The target was a NUDIX domain-containing protein from Acidimicrobiia, possibly just one domain of it.

Target sequence: MTPPLRIRRAARALLLDSDDRVLLVRFEFPTATVWATPGGGQEPGEDDEATLRRELREELGLADVDIGPLVWMRRHVVPFLDGSWDGQRDHIYLVRTAPFEPAPMLSWEELRAERLHELRWWTVDELCSVPVTTHFAPRTLPSLLADLIRDGVPETPIETGI

Its site combined exposed hydrophobic side chains on strands and loops with a cluster of arginines. The binder was an 85-residue miniprotein.

Starting sequence: HVKVEAGDEIVHIDAEVDGKKYTINYFDGLLIIKPENLNELDYEKQYEIVLKLYEELKKEGKFPRLVKFLKGLLGVAEEYIEESR

Modelled complex:
Amino acid sequence: MTPPLRIRRAARALLLDSDDRVLLVRFEFPTATVWATPGGGQEPGEDDEATLRRELREELGLADVDIGPLVWMRRHVVPFLDGSWDGQRDHIYLVRTAPFEPAPMLSWEELRAERLHELRWWTVDELCSVPVTTHFAPRTLPSLLADLIRDGVPETPIETGI
Amino acid sequence: HVKVEAGDEIVHIDAEVDGKKYTINYFDGLLIIKPENLNELDYEKQYEIVLKLYEELKKEGKFPRLVKFLKGLLGVAEEYIEESR
């Protein structure tokens, strides 16, 4: 009875350094701050690896990384306002890296919305100490990351919820 | 009145429902609703606000994409309520 949903595929990185700090991207709304994993939507002809390598280069200036296992998955059925998609499914891969200084350039300003404001390395303790006005995507990122650091890579990817 | 700003991953809605102003923010599965007076709302109240806005705009018949979007947001709010129990 219903036509199939058009679900946008996206790939993102749980990007950890050698001290288990995670690199997150800050988005600002007029009344809220959200920190999220770097990444973005799949383009035609891309698989998850190609998507993620392109997004990390564009958003962070990061190349030549080893993309690790898929650790988290998210799906949300909320139509894009431009009518292009009915929802999105994110695949979030563990990416461990040597220390680097993120370098979002003018391409950031040319490629992203005006709401992307900051890149920051976070410890788990910092994530767990934020005020209630600070939000994460995935919503439970602090506990998900703490579990991953304590228990290692899950045998099957975790459905994070929203 | 409703004012909407949207990108691929970010939606911001300023709405007035029953004479009260609300901001509704959606980012990548994360739904945040704030009252004008900065009071925190529980998820059942967020659901009520989104539902009222959806019904008002559906009756007007002018904003089909926004109505479809709001129907999707009702699903997100329902998941929050289920996860909180």
């Amino acid at each position: 009875m219903t036509p199939p949903l058009r679900i946008r595929r996206a790939a993102r990185a749980l990007l950890l350094d050698s001290d288990d700090r995670v690199l997150l991207v800050r988005f600002e709304f007029p009344t809220a701050t959200v920190w999220a994993t770097p990444g973005g939507g799949q383009e035609p002809g891309e698989d998850d690896e190609a998507t993620l390598r392109r997004e990390l280069r564009e958003e962070l200036g990061l190349a030549d990384v080893d993309i690790g296992p898929l650790v988290w998955m998210r799906r949300h059925v909320v139509p894009f306002l431009d009518g292009s998609w009915d929802g999105q499914r994110d695949h979030i891969y563990l990416v461990r890296t040597a220390p680097f200084e993120p370098a979002p350039m003018l391409s950031w300003e040319e490629l992203r919305a005006e709401r992307l404001h900051e890149l920051r390395w976070w410890t788990v303790d910092e994530l767990c100490s934020v005020p209630v006005t600070t939000h994460f995507a995935p919503r439970t990122l602090p506990s998900l990351l703490a579990d991953l650091i304590r228990d290692g890579v899950p045998e099957t990817p975790i459905e994070t919820g929203i | 009145h409703v004012k909407v700003e949207a990108g691929d991953e970010i939606v911001h809605i300023d709405a007035e429902v029953d004479g009260k102003k609300y901001t509704i923010n959606y980012f990548d599965g994360l739904l945040i609703i704030k009252p004008e007076n900065l009071n925190e709302l529980d998820y059942e109240k967020q659901y009520e606000i989104v539902l009222k806005l959806y019904e008002e705009l559906k009756k007007e018949g002018k904003f089909p994409r926004l109505v479809k979007f709001l129907k999707g947001l009702l699903g997100v709010a329902e998941e929050y309520i289920e996860e909180s129990r």

The binder's strands lay against target F27, F29 and V34, its second helix met target V78, L81 and I162, and its acidic loop residues paired with target R12 and R74. All structures here were computed, so every effect on binding is a prediction rather than a measurement. Each variant was compared with its parent, the best design up to that point.

The G29E variant ranked far worse than the start. Binder G29 sat in a loop, just grazing target R74, H76 and I162, and with glutamate there the binder could not be placed reliably. The loop may have needed glycine's small size or backbone flexibility.

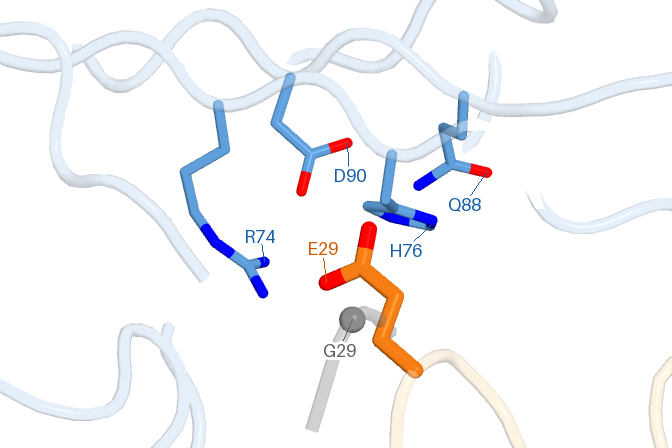
G29E laid onto the parent's pose near target R74, H76, Q88 and D90, with the old residue gray, the new one orange and target residues blue. Throughout, dashed lines are the polar contacts of just the one model drawn; the text counts only contacts that most of the models share.

E5P, in the first strand, also ranked far lower. Binder E5 had formed a salt bridge with target R115, and the variant had no dependable binding pose. Proline removes both the charge and a backbone NH, so it may have disturbed the strand as well.

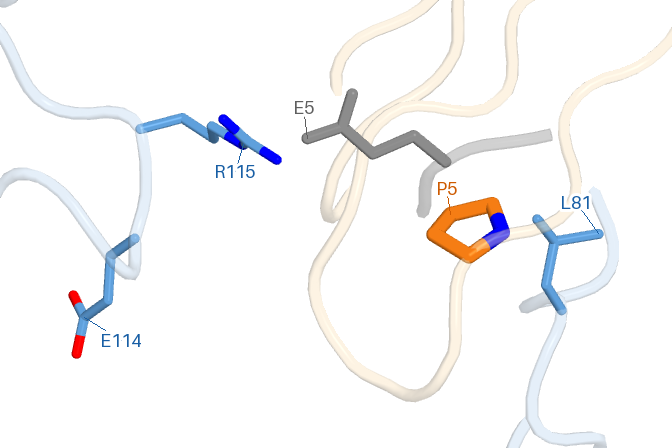
E5P beside target L81, E114 and R115.

I10W ranked far higher and became the parent. From the second strand, both residues rested against target F29 and R115. The broad indole ring probably covered the phenyl ring and flat guanidinium group more fully. That apparently outweighed the loss of binder A6's contact with target L81 and of hydrogen bonds from binder Y26 and D28 to target H76.

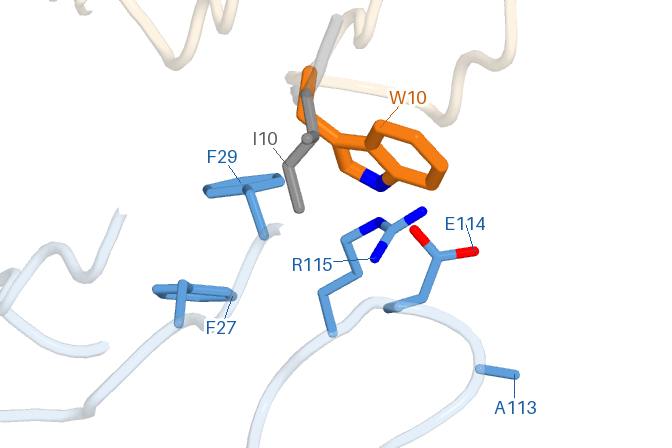
I10W with target F27, F29 and R115.

L30V, in the fourth strand, was predicted to be helpful and was kept. Leucine had touched target V34, F136, A137 and R139, whereas valine retained only V34 and A137. Elsewhere, binder E83 reached target I162 and binder F27 left target A36. Valine's compact, beta-branched shape may have suited the strand and let the surfaces settle differently.

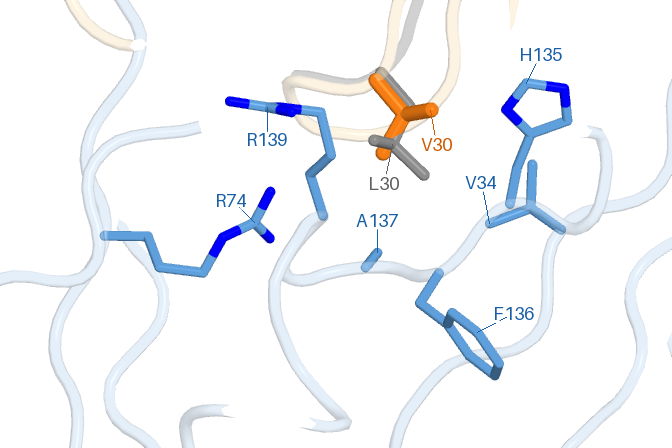
L30V among target V34, F136, A137 and R139.

A variant combining G29D, K68V, E79M and Y80M ranked far worse. Binder D29 gained a salt bridge to target R74, but neighboring D28 lost its hydrogen bond to target Q88. On the binder's helix, V68 met target P79 and M79 stayed against target I162, while M80 gave up most of tyrosine's contact with target R139 and I162. Losing the glycine or the aromatic ring could explain the drop, though neither was isolated here.

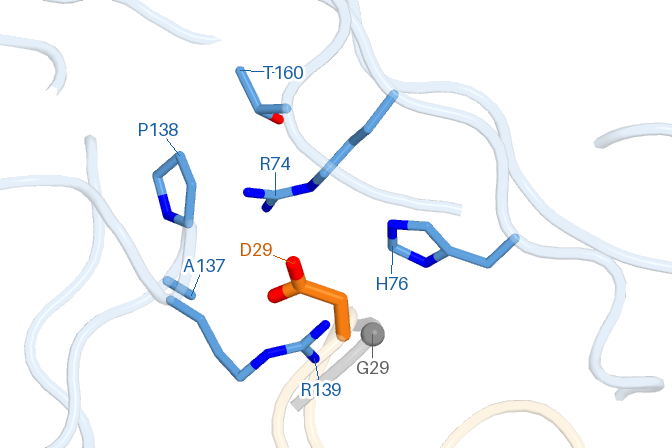
G29D near target R74, H76 and R139.

With N25W, the design ranked lower. In the third strand, asparagine had hydrogen-bonded to target T31 and touched A32. Tryptophan leaned on target F29 instead, while binder T23 lost target T31 and binder H12 lost target P30. The bulky ring seemed to disrupt a close, partly polar fit.

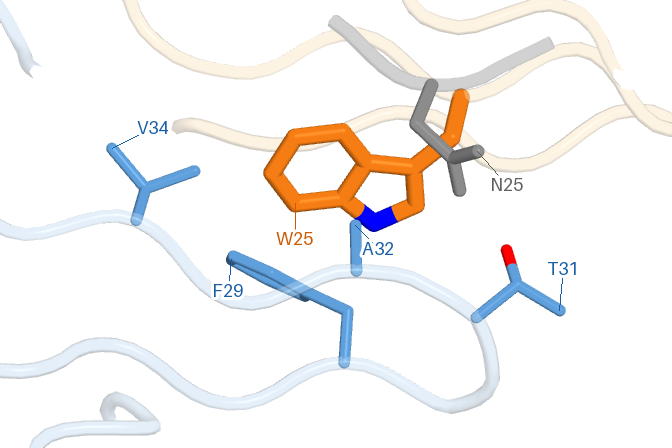
N25W beside target F29, T31 and A32.

Together, Y26K, F27D, G29Q and K68M were predicted to be very harmful, and the binder's placement became uncertain. In the parent, binder Y26 had covered target V78, and binder F27 had nestled among target F27, F29 and V34. Charges would be costly to bury there, but the simultaneous changes at G29 and K68 left the cause unresolved.

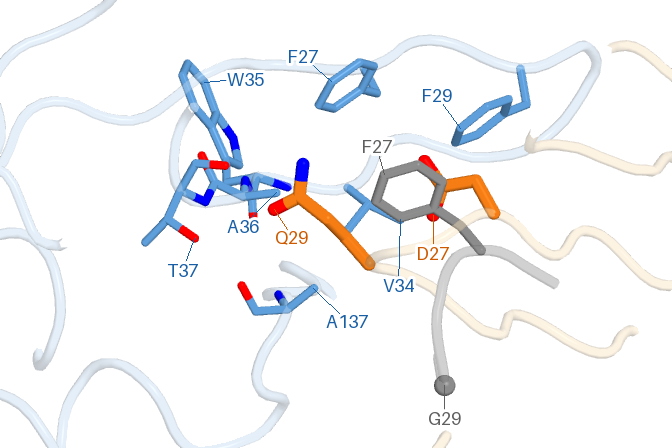
G29Q and F27D laid onto the parent's pose, with target F27, F29, V34 and A137.

The set D8R, E9K, R65F and F69Y ranked much lower. Binder E9 had formed salt bridges with target R8 and R12; now binder K9 lay near target R12, and the new arginine near target R8. On the helix, F65 exchanged a hydrogen bond to target D82's backbone for contacts with target P79, L81 and G83, and Y69 added target P79. Charge repulsion plausibly outweighed the extra packing, although no single mutation could be blamed.

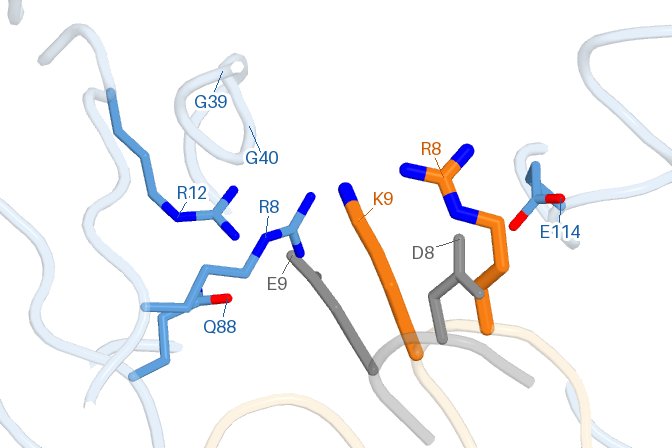
E9K and D8R with target R8 and R12.

I32S ranked far worse. Isoleucine, in the fourth strand, had fitted against target A32 and H135, which serine hardly reached, and binder T23 lost its hydrogen bond to target T31. A small polar side chain probably left this patch underfilled.

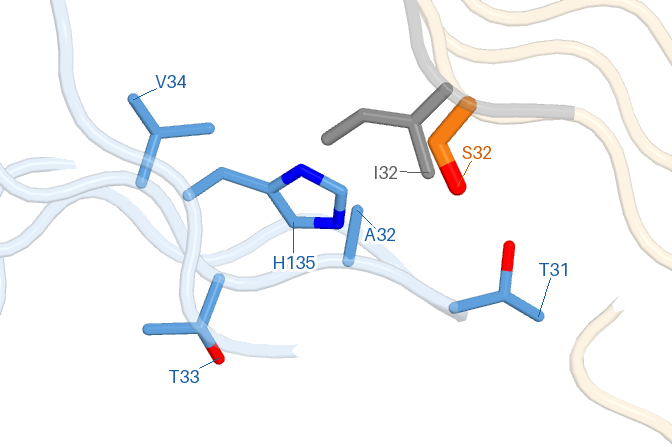
I32S beside target T31, A32 and H135.

H12M was predicted to be harmless but no improvement, so the parent stayed. Histidine in the second strand had touched target P30 and T31, while methionine kept only P30. Binder T23 again lost its hydrogen bond to target T31, suggesting that this bond was dispensable.

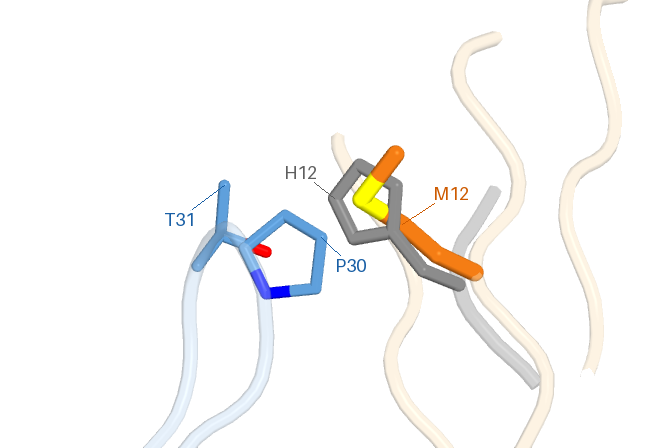
H12M next to target P30 and T31.

The Y80F variant ranked lower. Both rings lay against target R139 and I162, and binder F27 even regained target A36, so the contacts did not explain the decline. Tyrosine's hydroxyl may have suited the polar surroundings of the arginine.

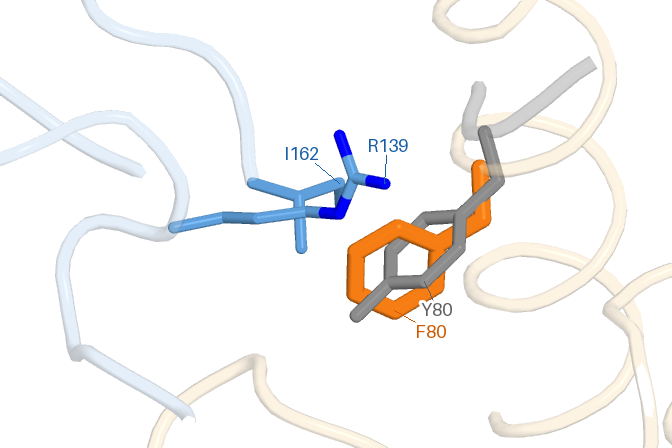
Y80F with target R139 and I162.

I32L was predicted to be harmful, though less so than serine at that position. Leucine preserved the contacts with target A32 and H135, which left the cause unclear. Isoleucine's beta branching may have supported the strand or filled the space better.

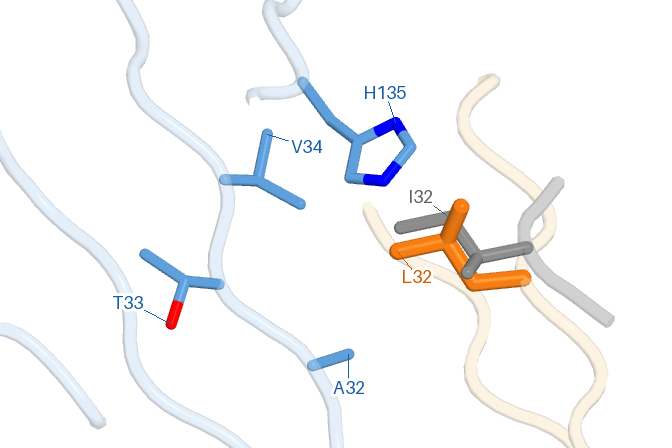
I32L near target A32, V34 and H135.

Combining D8R, N25D, P35D and V76L gave a higher-ranking variant, and all four mutations passed into the new parent. Binder D25 kept asparagine's hydrogen bond to target T31 and added one to that residue's backbone. Binder L76 pressed against target V78 and I162, which valine had only brushed. Binder R8 merely skimmed target F80 and D82, and binder D35 made no lasting target contact. Elsewhere, binder E40 and E83 gained target T133 and G161, respectively, while binder E9 lost its salt bridge to target R12. D25 and L76 offered plausible explanations, but the credit belonged to the set.

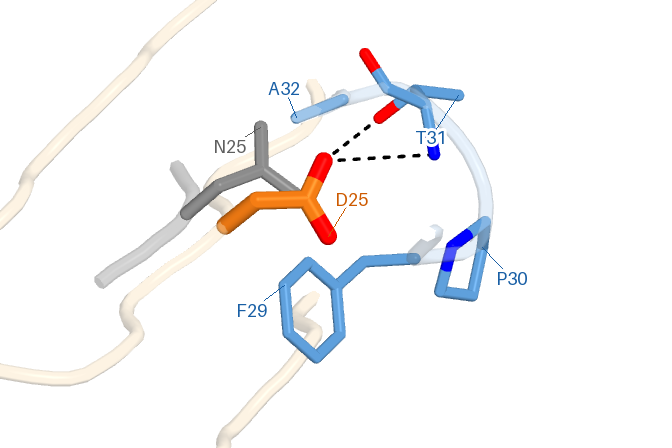
N25D beside target P30, T31 and A32.

D28E left the ranking about level and was not adopted. The longer loop residue kept the salt bridge to target R12 and the backbone hydrogen bond to target R74. It traded its other salt bridge from target R74 to target R8 and added a hydrogen bond to target Q88, while staying near the target's acidic D90. The arginine cluster apparently accommodated either acid.

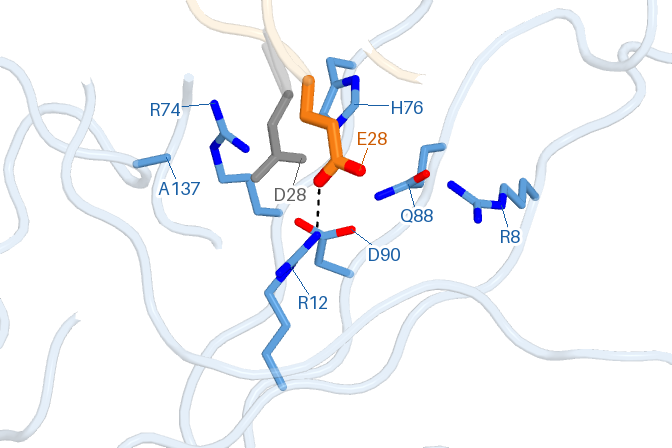
D28E among target R8, R12, R74, Q88 and D90.

E9D ranked about the same as the parent, which was retained. Glutamate had formed a salt bridge with target R8, whereas the shorter aspartate scarcely reached target R8 and F80. That bridge seemed to matter little, at least while the position stayed acidic.

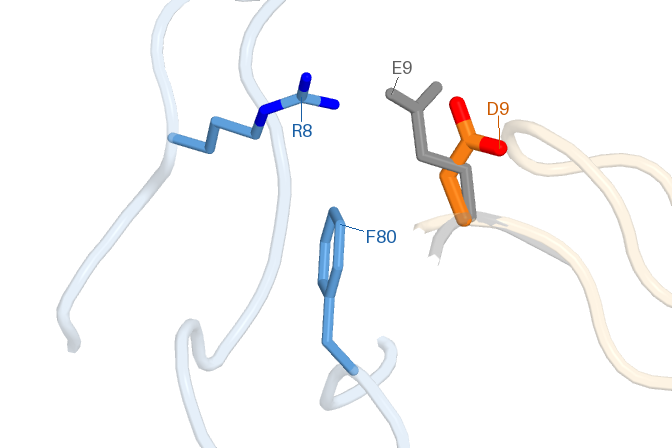
E9D near target R8 and F80.

The best design overall carried D8R, I10W, N25D, L30V, P35D and V76L. It ranked far higher than the start, and its interface was predicted with confidence.

Final sequence: HVKVEAGREWVHIDAEVDGKKYTIDYFDGVLIIKDENLNELDYEKQYEIVLKLYEELKKEGKFPRLVKFLKGLLGLAEEYIEESR

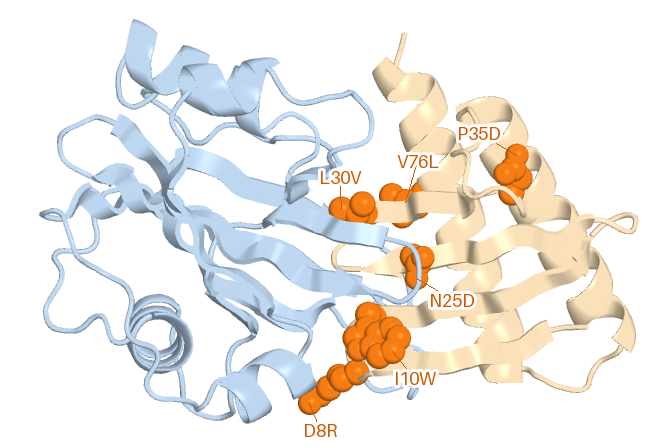
The final complex, with the target pale blue, the binder pale orange and side chains that differ from the start as orange spheres.

Against this target, the predictions favored a binder with well-fitted hydrophobic strand residues: tryptophan at position 10 against target F29 and R115, valine at 30 against target V34 and A137, and isoleucine at 32 against target A32 and H135. On the helix, they preferred tyrosine at 80 beside target R139 and I162. Support for aromatics at binder positions 26 and 27, aspartate at 25 and leucine at 76 came only from combined mutations. Either acid served at binder positions 9 and 28, facing the target's arginines.

The predictions argued against proline at binder position 5, tryptophan at 25, serine or leucine at 32, and phenylalanine at 80. Every variant that replaced binder G29 ranked far lower. Less certainly, they also disfavored charges on the binder's aromatic patch and a positive residue at position 9.